# Side-chain swaps in a minibinder against a DUF4402 protein

The target was a DUF4402 domain-containing protein from Cyanophyceae.

Target sequence: MYKTLTAFILAAATNCPLVPLQGTYMVQLITDESSLTLYPTKINGQGCPAKGGGKVIIQSDGLMIPIQVNTYGPTNFDFGGRGEFAGRVEPGNEPMQWVGTSSHPHFAVEYTGTVRRGQLSGQFVALSSGGKVKCNGKLMGFKVGK

Starting binder sequence: SRRERRLARLGRLYIRAAARVSRRHGVPFGIAYAPARRAFFALLSRLGVSERATERIWRAGLMLYREYDS

Predicted structure:
Amino acid sequence: MYKTLTAFILAAATNCPLVPLQGTYMVQLITDESSLTLYPTKINGQGCPAKGGGKVIIQSDGLMIPIQVNTYGPTNFDFGGRGEFAGRVEPGNEPMQWVGTSSHPHFAVEYTGTVRRGQLSGQFVALSSGGKVKCNGKLMGFKVGK
Amino acid sequence: SRRERRLARLGRLYIRAAARVSRRHGVPFGIAYAPARRAFFALLSRLGVSERATERIWRAGLMLYREYDS
């Protein structure tokens, strides 16, 4: 009977974590070309910003805490910047789902995506220009530290 | 679900209200957006809707939201 060997194999397979969720992540936002074609980036915060980024700590319980607040420019999103940010990864089996929201004088942004093996991925929808412009884009991130 | 679609339409109205407040009173849009979102979440919490479902519903409302709404 292979009962002992089977139990050993299952235990070994289940005890091989690759990258813990907890840590510091660098994040990049890139606005879709279709949005930029319709609503080109403008200095006054109208239109769609072409890109953005920031840093966030993800705790073991999934809470996302922004740790880098740069001066916002009207031409960039600042992931996890000042204003109101709230984000959460749902703990569980990979890929883990995450959601977030951020508000900024020029933009409001909603995020959805996944986390797997120290890599964030996702999509965003942003409202700019007083709510008259809707921008879509992608988000990528990777763990850079504990 | 049909209830979630109705609630998403309500969320769309909250987003529209934020845009109108911003325009009417000269408040930057993101400043008006945050409290509108919080108020919507508070309302749905009182209705017994989970935070996870409310996040999904709010995003659906945002997808319905069009520039002509503002």

All structures, and all judgments of whether a swap strengthened, weakened or preserved binding, were computed rather than measured.

## Design 1

The first design changed the binder's Val49 to Ile and Glu55 to Arg. Val49, in a loop, had no lasting target contact, while Glu55, in helix 3, grazed target Val99. The pair was predicted to destabilize the complex, so the starting binder remained the parent sequence. Arg55 packed against Val99 and Ile49 stayed off the target, which did not explain the decline.

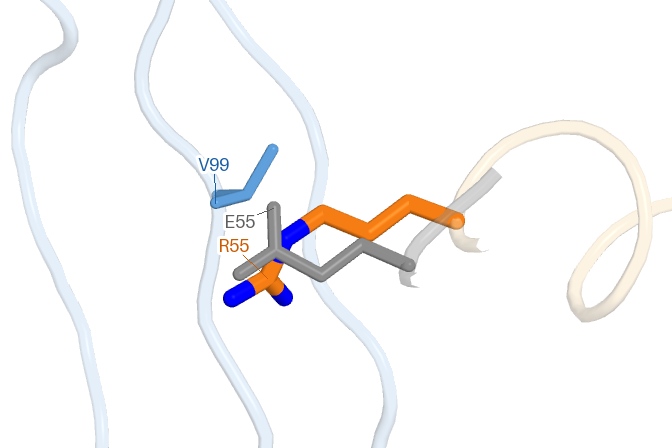
Glu55 to Arg beside target Val99, with the old side chain gray, the new one orange and target residues blue. In every panel, a dashed line is a polar contact in that particular model; the text follows the consensus of the predictions, so the two can differ.

## Design 2

Pro35 to Arg, in helix 2, was combined with Ser70 to Asp, at the C-terminus. Neither original residue consistently touched the target. These swaps were predicted to destabilize the complex and were dropped. Arg35 made no steady contact, and Asp70 brushed target Lys132 and Lys134. Binder Arg66 gained contacts with target Val125 and Asn136, but Leu62 and Met63 lost their backbone hydrogen bonds to Lys134, and Arg52 approached the like-charged target Arg88, a possible cost.

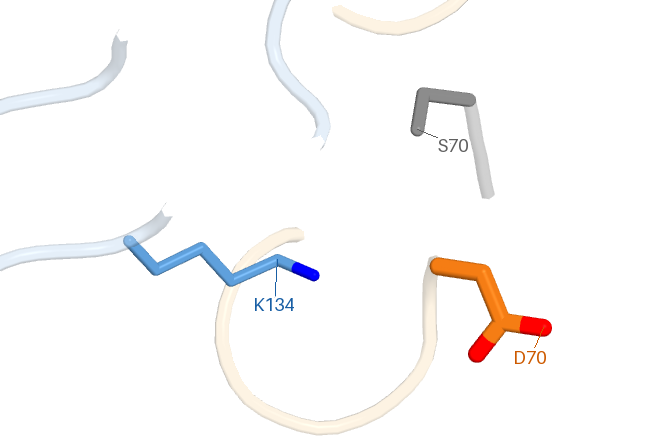
Ser70 to Asp near target Lys134, with the old binder laid onto the new pose.

## Design 3

This design changed Pro28 to Ala and Trp58 to Tyr. The loop proline rested on target Pro105, and the helix 3 tryptophan packed against and hydrogen-bonded to target Glu110. A large destabilization was predicted, with no reliable binding arrangement. Tyrosine may not reproduce the indole's hydrogen-bond geometry, and alanine may loosen the loop.

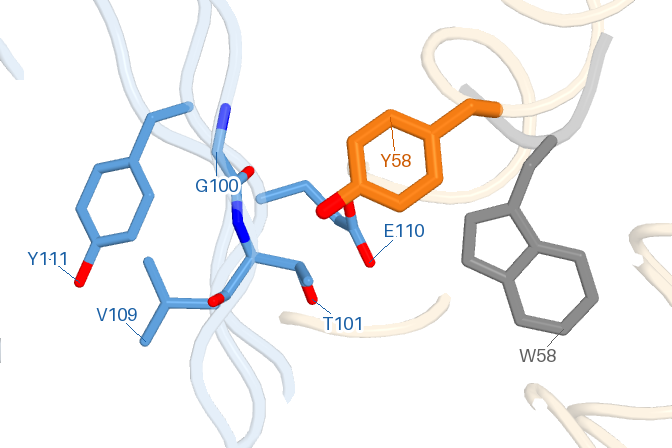
Trp58 to Tyr near target Thr101, Val109 and Glu110, with the variant laid onto the earlier pose.

## Design 4

The swaps were Arg23 to Tyr and Phe29 to Leu. Arg23, in helix 1, lay near the like-charged target Lys132, while Phe29, in helix 2, packed against target Ala108, Leu127, Gly130 and Gly131. The modelled complex was strongly destabilized, and the binder's position became uncertain. Leucine may cover this shallow patch less well than a flat ring, although the Arg23 swap could also be responsible.

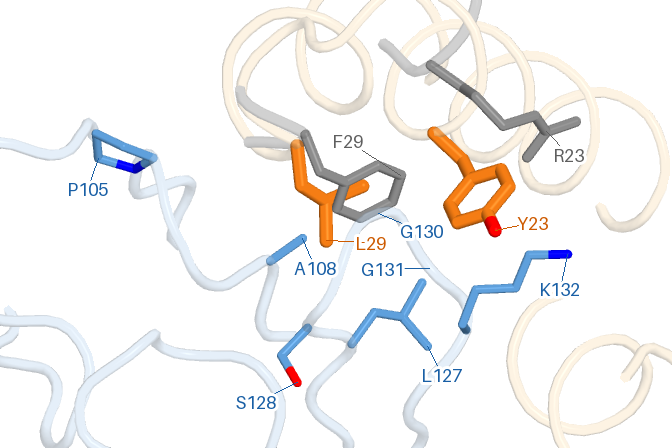
Phe29 to Leu and Arg23 to Tyr near target Ala108, Leu127, Gly130, Gly131 and Lys132.

## Design 5

Gly30 to Leu was paired with Met63 to Trp. Gly30, in helix 2, lightly touched target Ser103, His104, Pro105 and Phe107, and Met63, in helix 3, lay against target Val125. Together they were predicted to destabilize the complex severely, leaving no dependable pose. Both added bulk where the chains already met, so crowding was a plausible cause.

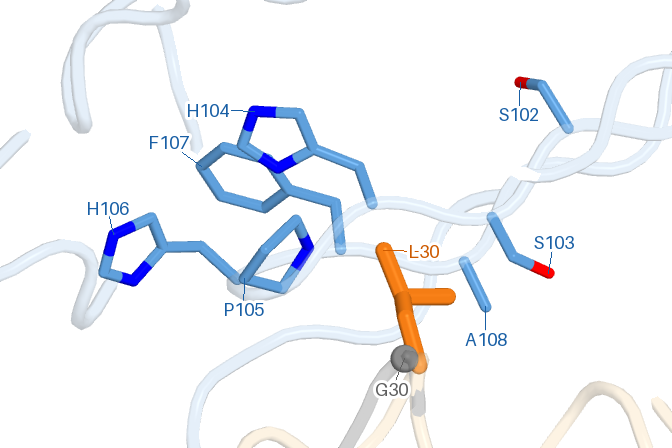
Gly30 to Leu beside target Ser102 through Ala108, with the variant laid onto the earlier pose.

## Design 6

Here Arg23 went to Glu and Ala34 to Ser. Arg23 neighbored target Lys132, and Ala34, in helix 2, skimmed target Glu84 and Ser103. The prediction was a much less stable complex with no settled geometry. An acid near Lys132 might have seemed complementary, but any benefit was evidently outweighed, perhaps by losing arginine's reach or serine's weaker preference for helices.

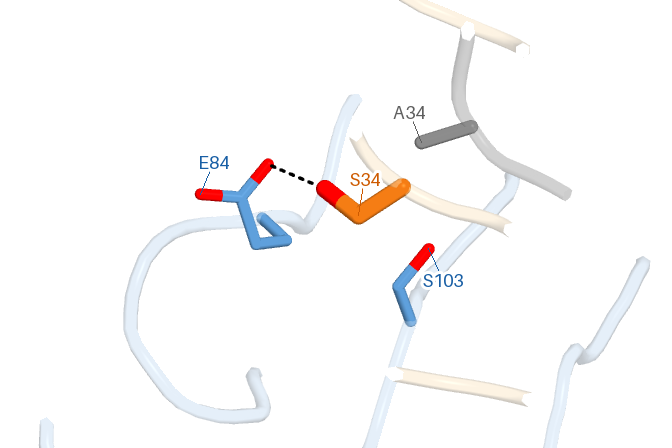
Ala34 to Ser near target Glu84 and Ser103.

## Design 7

Both swaps lay in helix 3: Glu55 to Arg and Glu67 to Arg. Glu55 grazed target Val99, while Glu67 hydrogen-bonded to target Tyr39 and packed against target Lys132. The double charge reversal was predicted to destabilize the complex greatly, and the binder could not be placed with confidence. Arg67 may have been repelled by the target's nearby lysines.

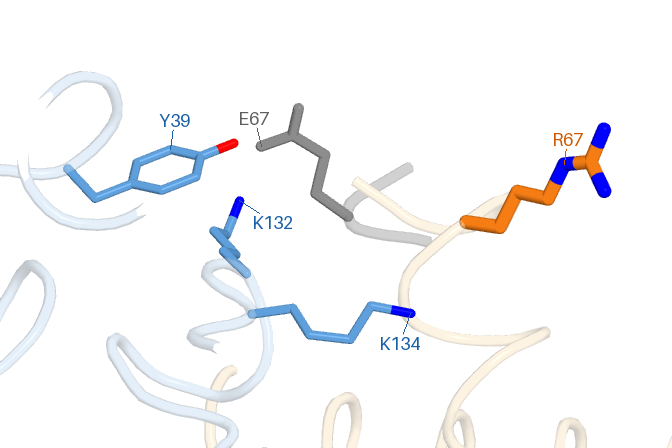
Glu67 to Arg near target Tyr39, Lys132 and Lys134, with the variant laid onto the earlier pose.

## Design 8

Ala34 to Phe accompanied Arg52 to Val. Ala34 had only marginal contact with target Glu84 and Ser103, whereas Arg52, in helix 3, formed a salt bridge with target Glu90. Predicted stability fell sharply, and no convincing pose emerged. Valine cannot form that bridge, and phenylalanine may have been too large for the alanine's space.

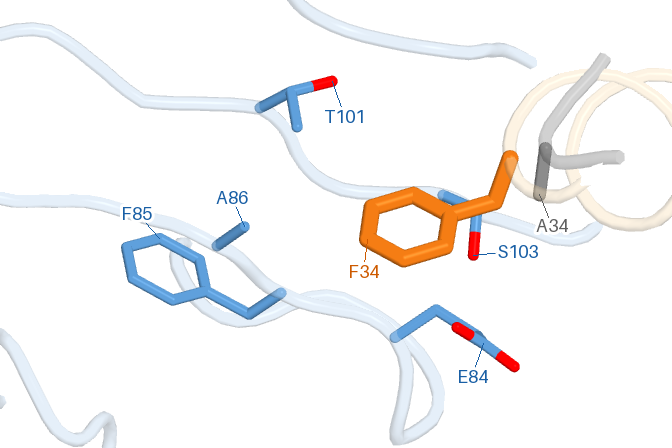
Ala34 to Phe near target Glu84, Phe85, Thr101 and Ser103.

## Design 9

The binder's Tyr33 was changed to Ser and Leu62 to Ile. Tyr33, in helix 2, packed on target Ala108 and hydrogen-bonded to target Glu110. Leu62, in helix 3, sat against target Glu110, Val125 and Leu127, with a backbone hydrogen bond to Lys134. The swaps were predicted to be strongly destabilizing and yielded no trustworthy pose. Serine was probably too short to replace the ring, and isoleucine's branching may have fitted poorly.

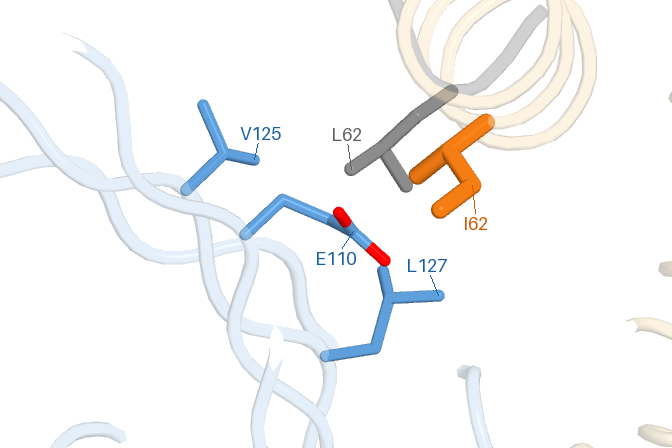
Leu62 to Ile near target Glu110, Val125 and Leu127, with the variant laid onto the earlier pose.

## Design 10

Arg66 to Val, in helix 3, was combined with Ser70 to Asp. Neither original residue held a steady target contact. This design was predicted to stabilize the complex and became the parent sequence.

The backbone of Val66 hydrogen-bonded to target Lys134, while those of Leu62 and Met63 no longer did, and Asp70 again brushed target Lys132 and Lys134. Binder Arg23, Phe29 and Ile31 gained packing on target Gly130, Ser128 and Pro105, respectively. Since Asp70 also appeared in design 2, Val66 was the likelier contributor, perhaps by removing positive charge near the lysines.

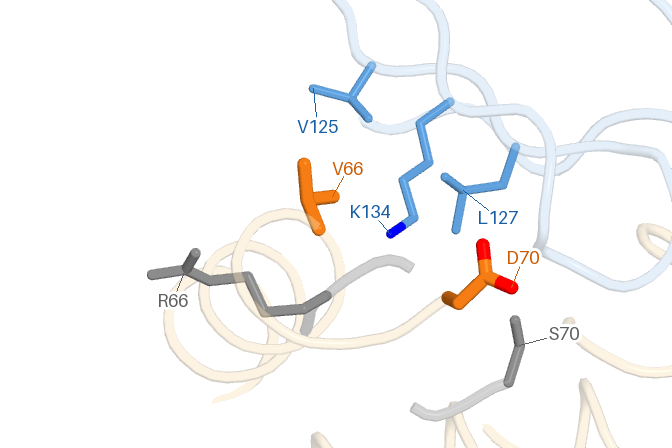
Arg66 to Val and Ser70 to Asp near target Val125, Leu127 and Lys134, with the old binder laid onto the new pose.

## Design 11

The next swaps were Arg23 to His and Ala34 to Tyr. Arg23 now hydrogen-bonded to the backbone of target Gly130 and packed on Gly130 and Lys132; Ala34 still skimmed target Glu84 and Ser103. The complex was predicted to be far less stable. Tyr34 hydrogen-bonded to the backbone of target Ser102 and Val109 and packed on Ser102, Ser103 and Ala108, but His23 lost hold of the target. The new contacts apparently did not compensate, or came with strain.

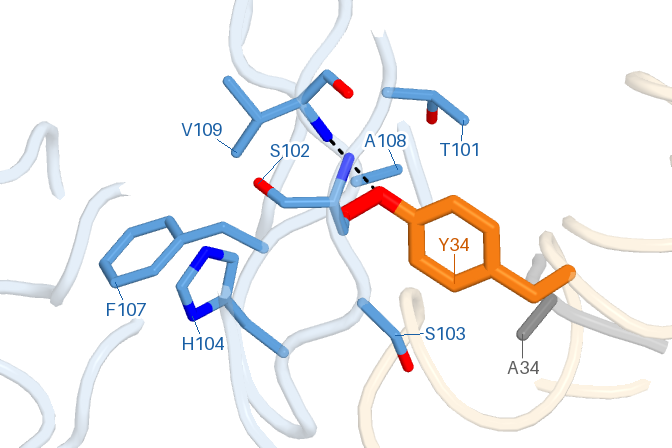
Ala34 to Tyr near target Ser102, Ser103, Ala108 and Val109.

## Design 12

His25 to Asp, in helix 1, was paired with Asp70 to Pro. His25 had no persistent target contact, and Asp70 only brushed target Lys132 and Lys134. Stabilization was predicted, and both swaps entered the parent sequence. Asp25 remained off the target and Pro70 just reached Lys134, so the contacts offered no explanation for the gain.

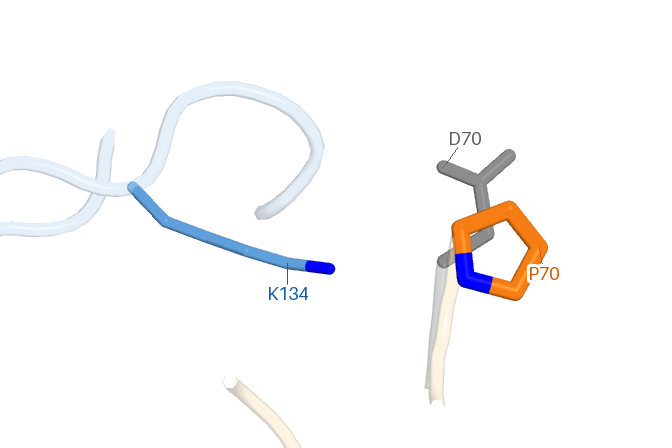
Asp70 to Pro near target Lys134.

## Design 13

This design changed Ala8 to Thr and Glu55 to Arg. Ala8, in helix 1, was not part of the interface, while Glu55 now formed a salt bridge with target Arg88. Predicted stability was essentially unchanged, and the parent sequence was retained. Thr8 made no steady contact. Arg55 bridged to target Glu90 and packed on Val99, and binder Arg52 lost contact with Arg88. Exchanging salt-bridge partners may have been a roughly even trade.

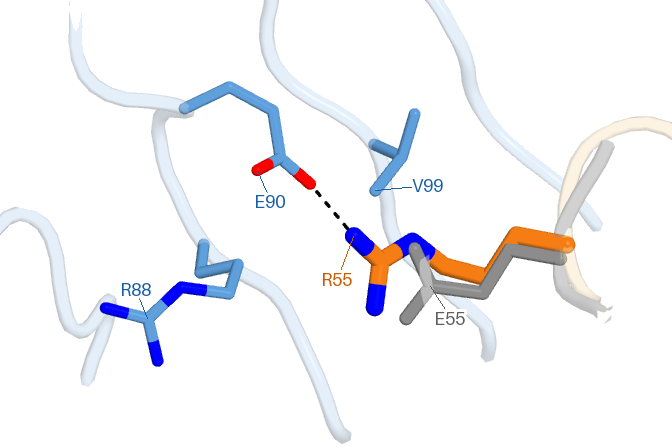
Glu55 to Arg among target Arg88, Glu90 and Val99.

## Design 14

Arg23 to Ile was combined with Tyr65 to Lys. Arg23 engaged target Gly130 and Lys132. Tyr65, in helix 3, packed on target Leu127, Gly131 and Lys134 and hydrogen-bonded to the Gly131 backbone. The swaps were predicted to destabilize the complex heavily, with no credible pose. Isoleucine cannot donate a side-chain hydrogen bond, and Lys65 likely sacrificed ring packing while adding charge near the target's lysines.

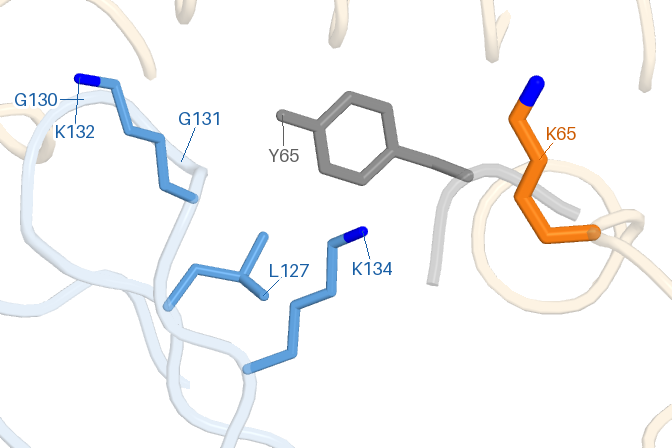
Tyr65 to Lys near target Leu127, Gly131 and Lys134, with the variant laid onto the earlier pose.

## Design 15

The same positions, both hydrogen-bonded to the target's Gly130–Gly131 loop, were changed differently: Arg23 to Tyr and Tyr65 to His. A large destabilization was again predicted, and the pose was unresolved. Retaining a ring at position 65 did not rescue the pair, possibly because histidine is too short to reach the Gly131 backbone or because Arg23 was again missing.

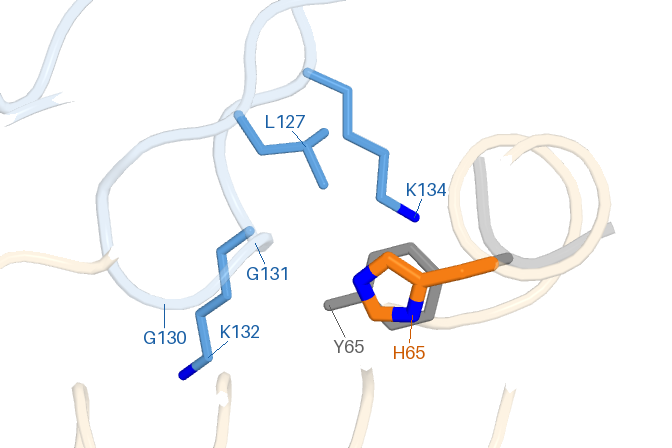
Tyr65 to His near target Leu127, Gly131 and Lys134.

## Design 16

Pro35 to Arg was now paired with Glu55 to Arg. Pro35 had no regular target contact, and Glu55 bridged to target Arg88. The combination was predicted to stabilize the complex and was adopted as the parent sequence.

Arg55 bridged to target Glu90 and packed on Val99, despite lying near Arg88. Arg35 made no steady contact, but helix 2 engaged differently. Phe29 gained a backbone hydrogen bond with target Pro105 while leaving Ala108 and Ser128, Tyr33 reached target Leu127, and Arg37 stopped packing on target Thr101. Removing the proline may have let the helix settle. Both swaps had appeared in poorer designs, so their value seemed to depend on context.

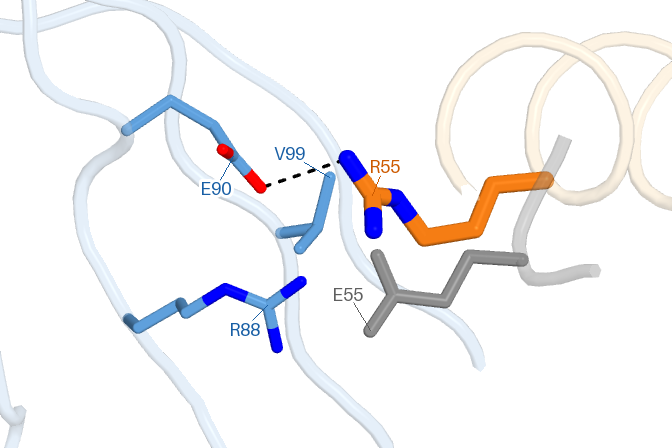
Glu55 to Arg beside target Arg88, Glu90 and Val99.

## Design 17

Arg23 went to Trp and Met63 to Val. Arg23 held target Gly130 and Lys132, and Met63 packed on target Val125. This pair was predicted to destabilize the complex markedly. Neither new residue kept a steady contact, and binder Arg59 no longer packed on target Thr112. Long, flexible side chains probably reached these sites better than a rigid ring or short branch.

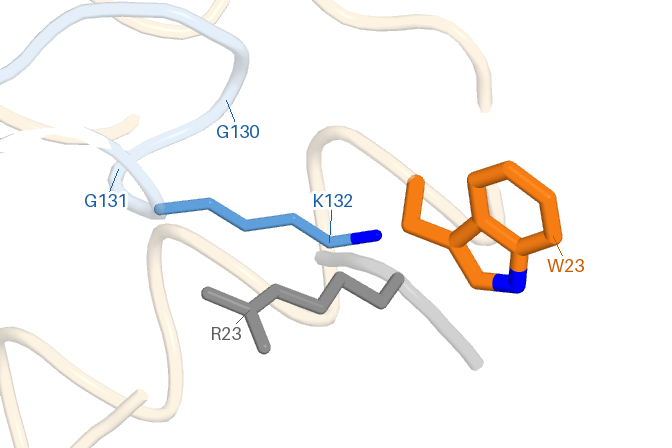
Arg23 to Trp near target Gly130, Gly131 and Lys132.

## Design 18

Pro28 to Ala was combined with Arg59 to Asn. Pro28 rested on target Pro105, while Arg59, in helix 3, packed on target Thr112 and hydrogen-bonded to Gln123. A steep loss of stability was predicted. Ala28 still packed on Pro105, but Asn59 scarcely reached Thr112 and missed Gln123. Binder Phe29 lost its backbone bond to Pro105, although its packing on target Ala108 returned, as did that of Arg37 on Thr101. A shorter residue 59 and a looser loop could both have contributed.

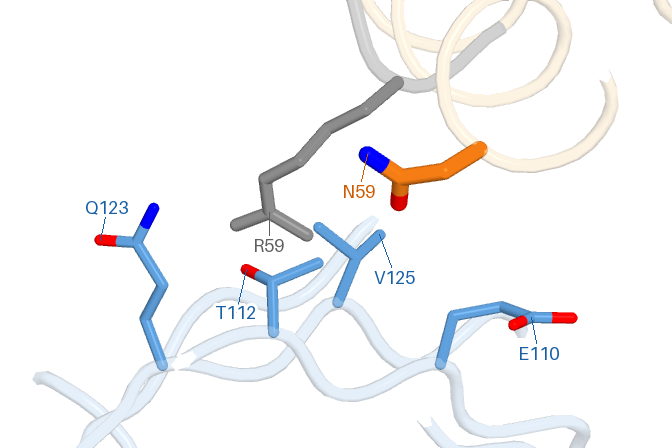
Arg59 to Asn near target Thr112 and Gln123.

## Design 19

The swaps were Ser45 to Ala and Arg55 to Glu. Ser45, in helix 2, had no stable target contact; Arg55 bridged to target Glu90 and packed on Val99, close to Arg88. The design was predicted to destabilize the complex and was not kept. Glu55 regained its bridge to Arg88 but gave up Glu90 and Val99, while binder Arg37 packed on target Thr101 again. Ala45 remained off the target. This suggested a preference for Arg55 in this background, although Ala45 could have affected the fold.

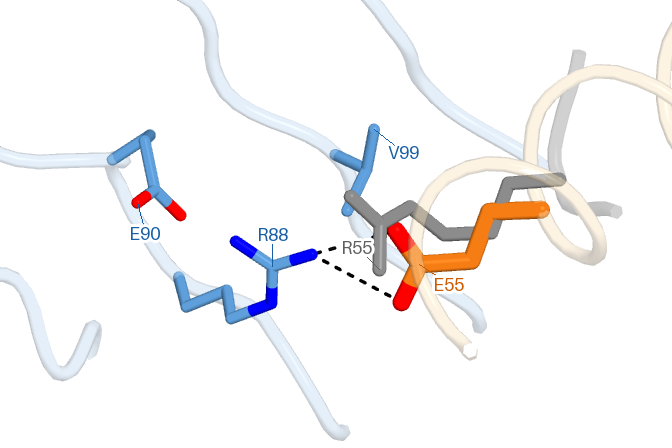
Arg55 to Glu among target Arg88, Glu90 and Val99.

## The final binder and what the predictions favor

Design 16 was best overall. It carried His25 to Asp, Pro35 to Arg, Glu55 to Arg, Arg66 to Val and Ser70 to Pro, and its confidently modelled complex was predicted to be far more stable than the starting one.

Final binder sequence: SRRERRLARLGRLYIRAAARVSRRDGVPFGIAYARARRAFFALLSRLGVSERATRRIWRAGLMLYVEYDP

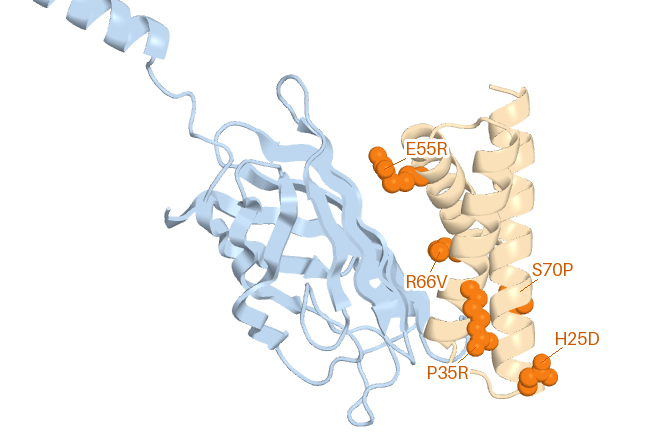
The final complex, with the target pale blue, the binder pale orange and side chains that differ from the start as orange spheres.

The predictions favored hydrophobic coverage of target Val125, Leu127 and Lys134 by binder Leu62, Met63, Tyr65 and Val66, with the Phe29 ring against Leu127 and the neighboring glycines. Binder Pro28, Gly30 and Ile31 fitted closely around target Pro105.

The favored polar contacts used side chains with reach. Binder Arg23 and Tyr65 bonded to the backbone of target Gly130 and Gly131, respectively; Tyr33, Arg37 and Trp58 engaged target Glu110; and Arg59 reached target Gln123. Binder Arg52 and Arg55 paired with target Glu90, and Glu51 with target Arg88.

Because swaps came in pairs, individual effects remain inferences. The predictions nevertheless argued against replacing Arg23 or Ala34, adding bulk at Gly30, shrinking the aromatic residues or Arg59, changing the shape of Leu62 or Met63, and placing positive charge at binder positions 65 to 67, near target Lys132 and Lys134.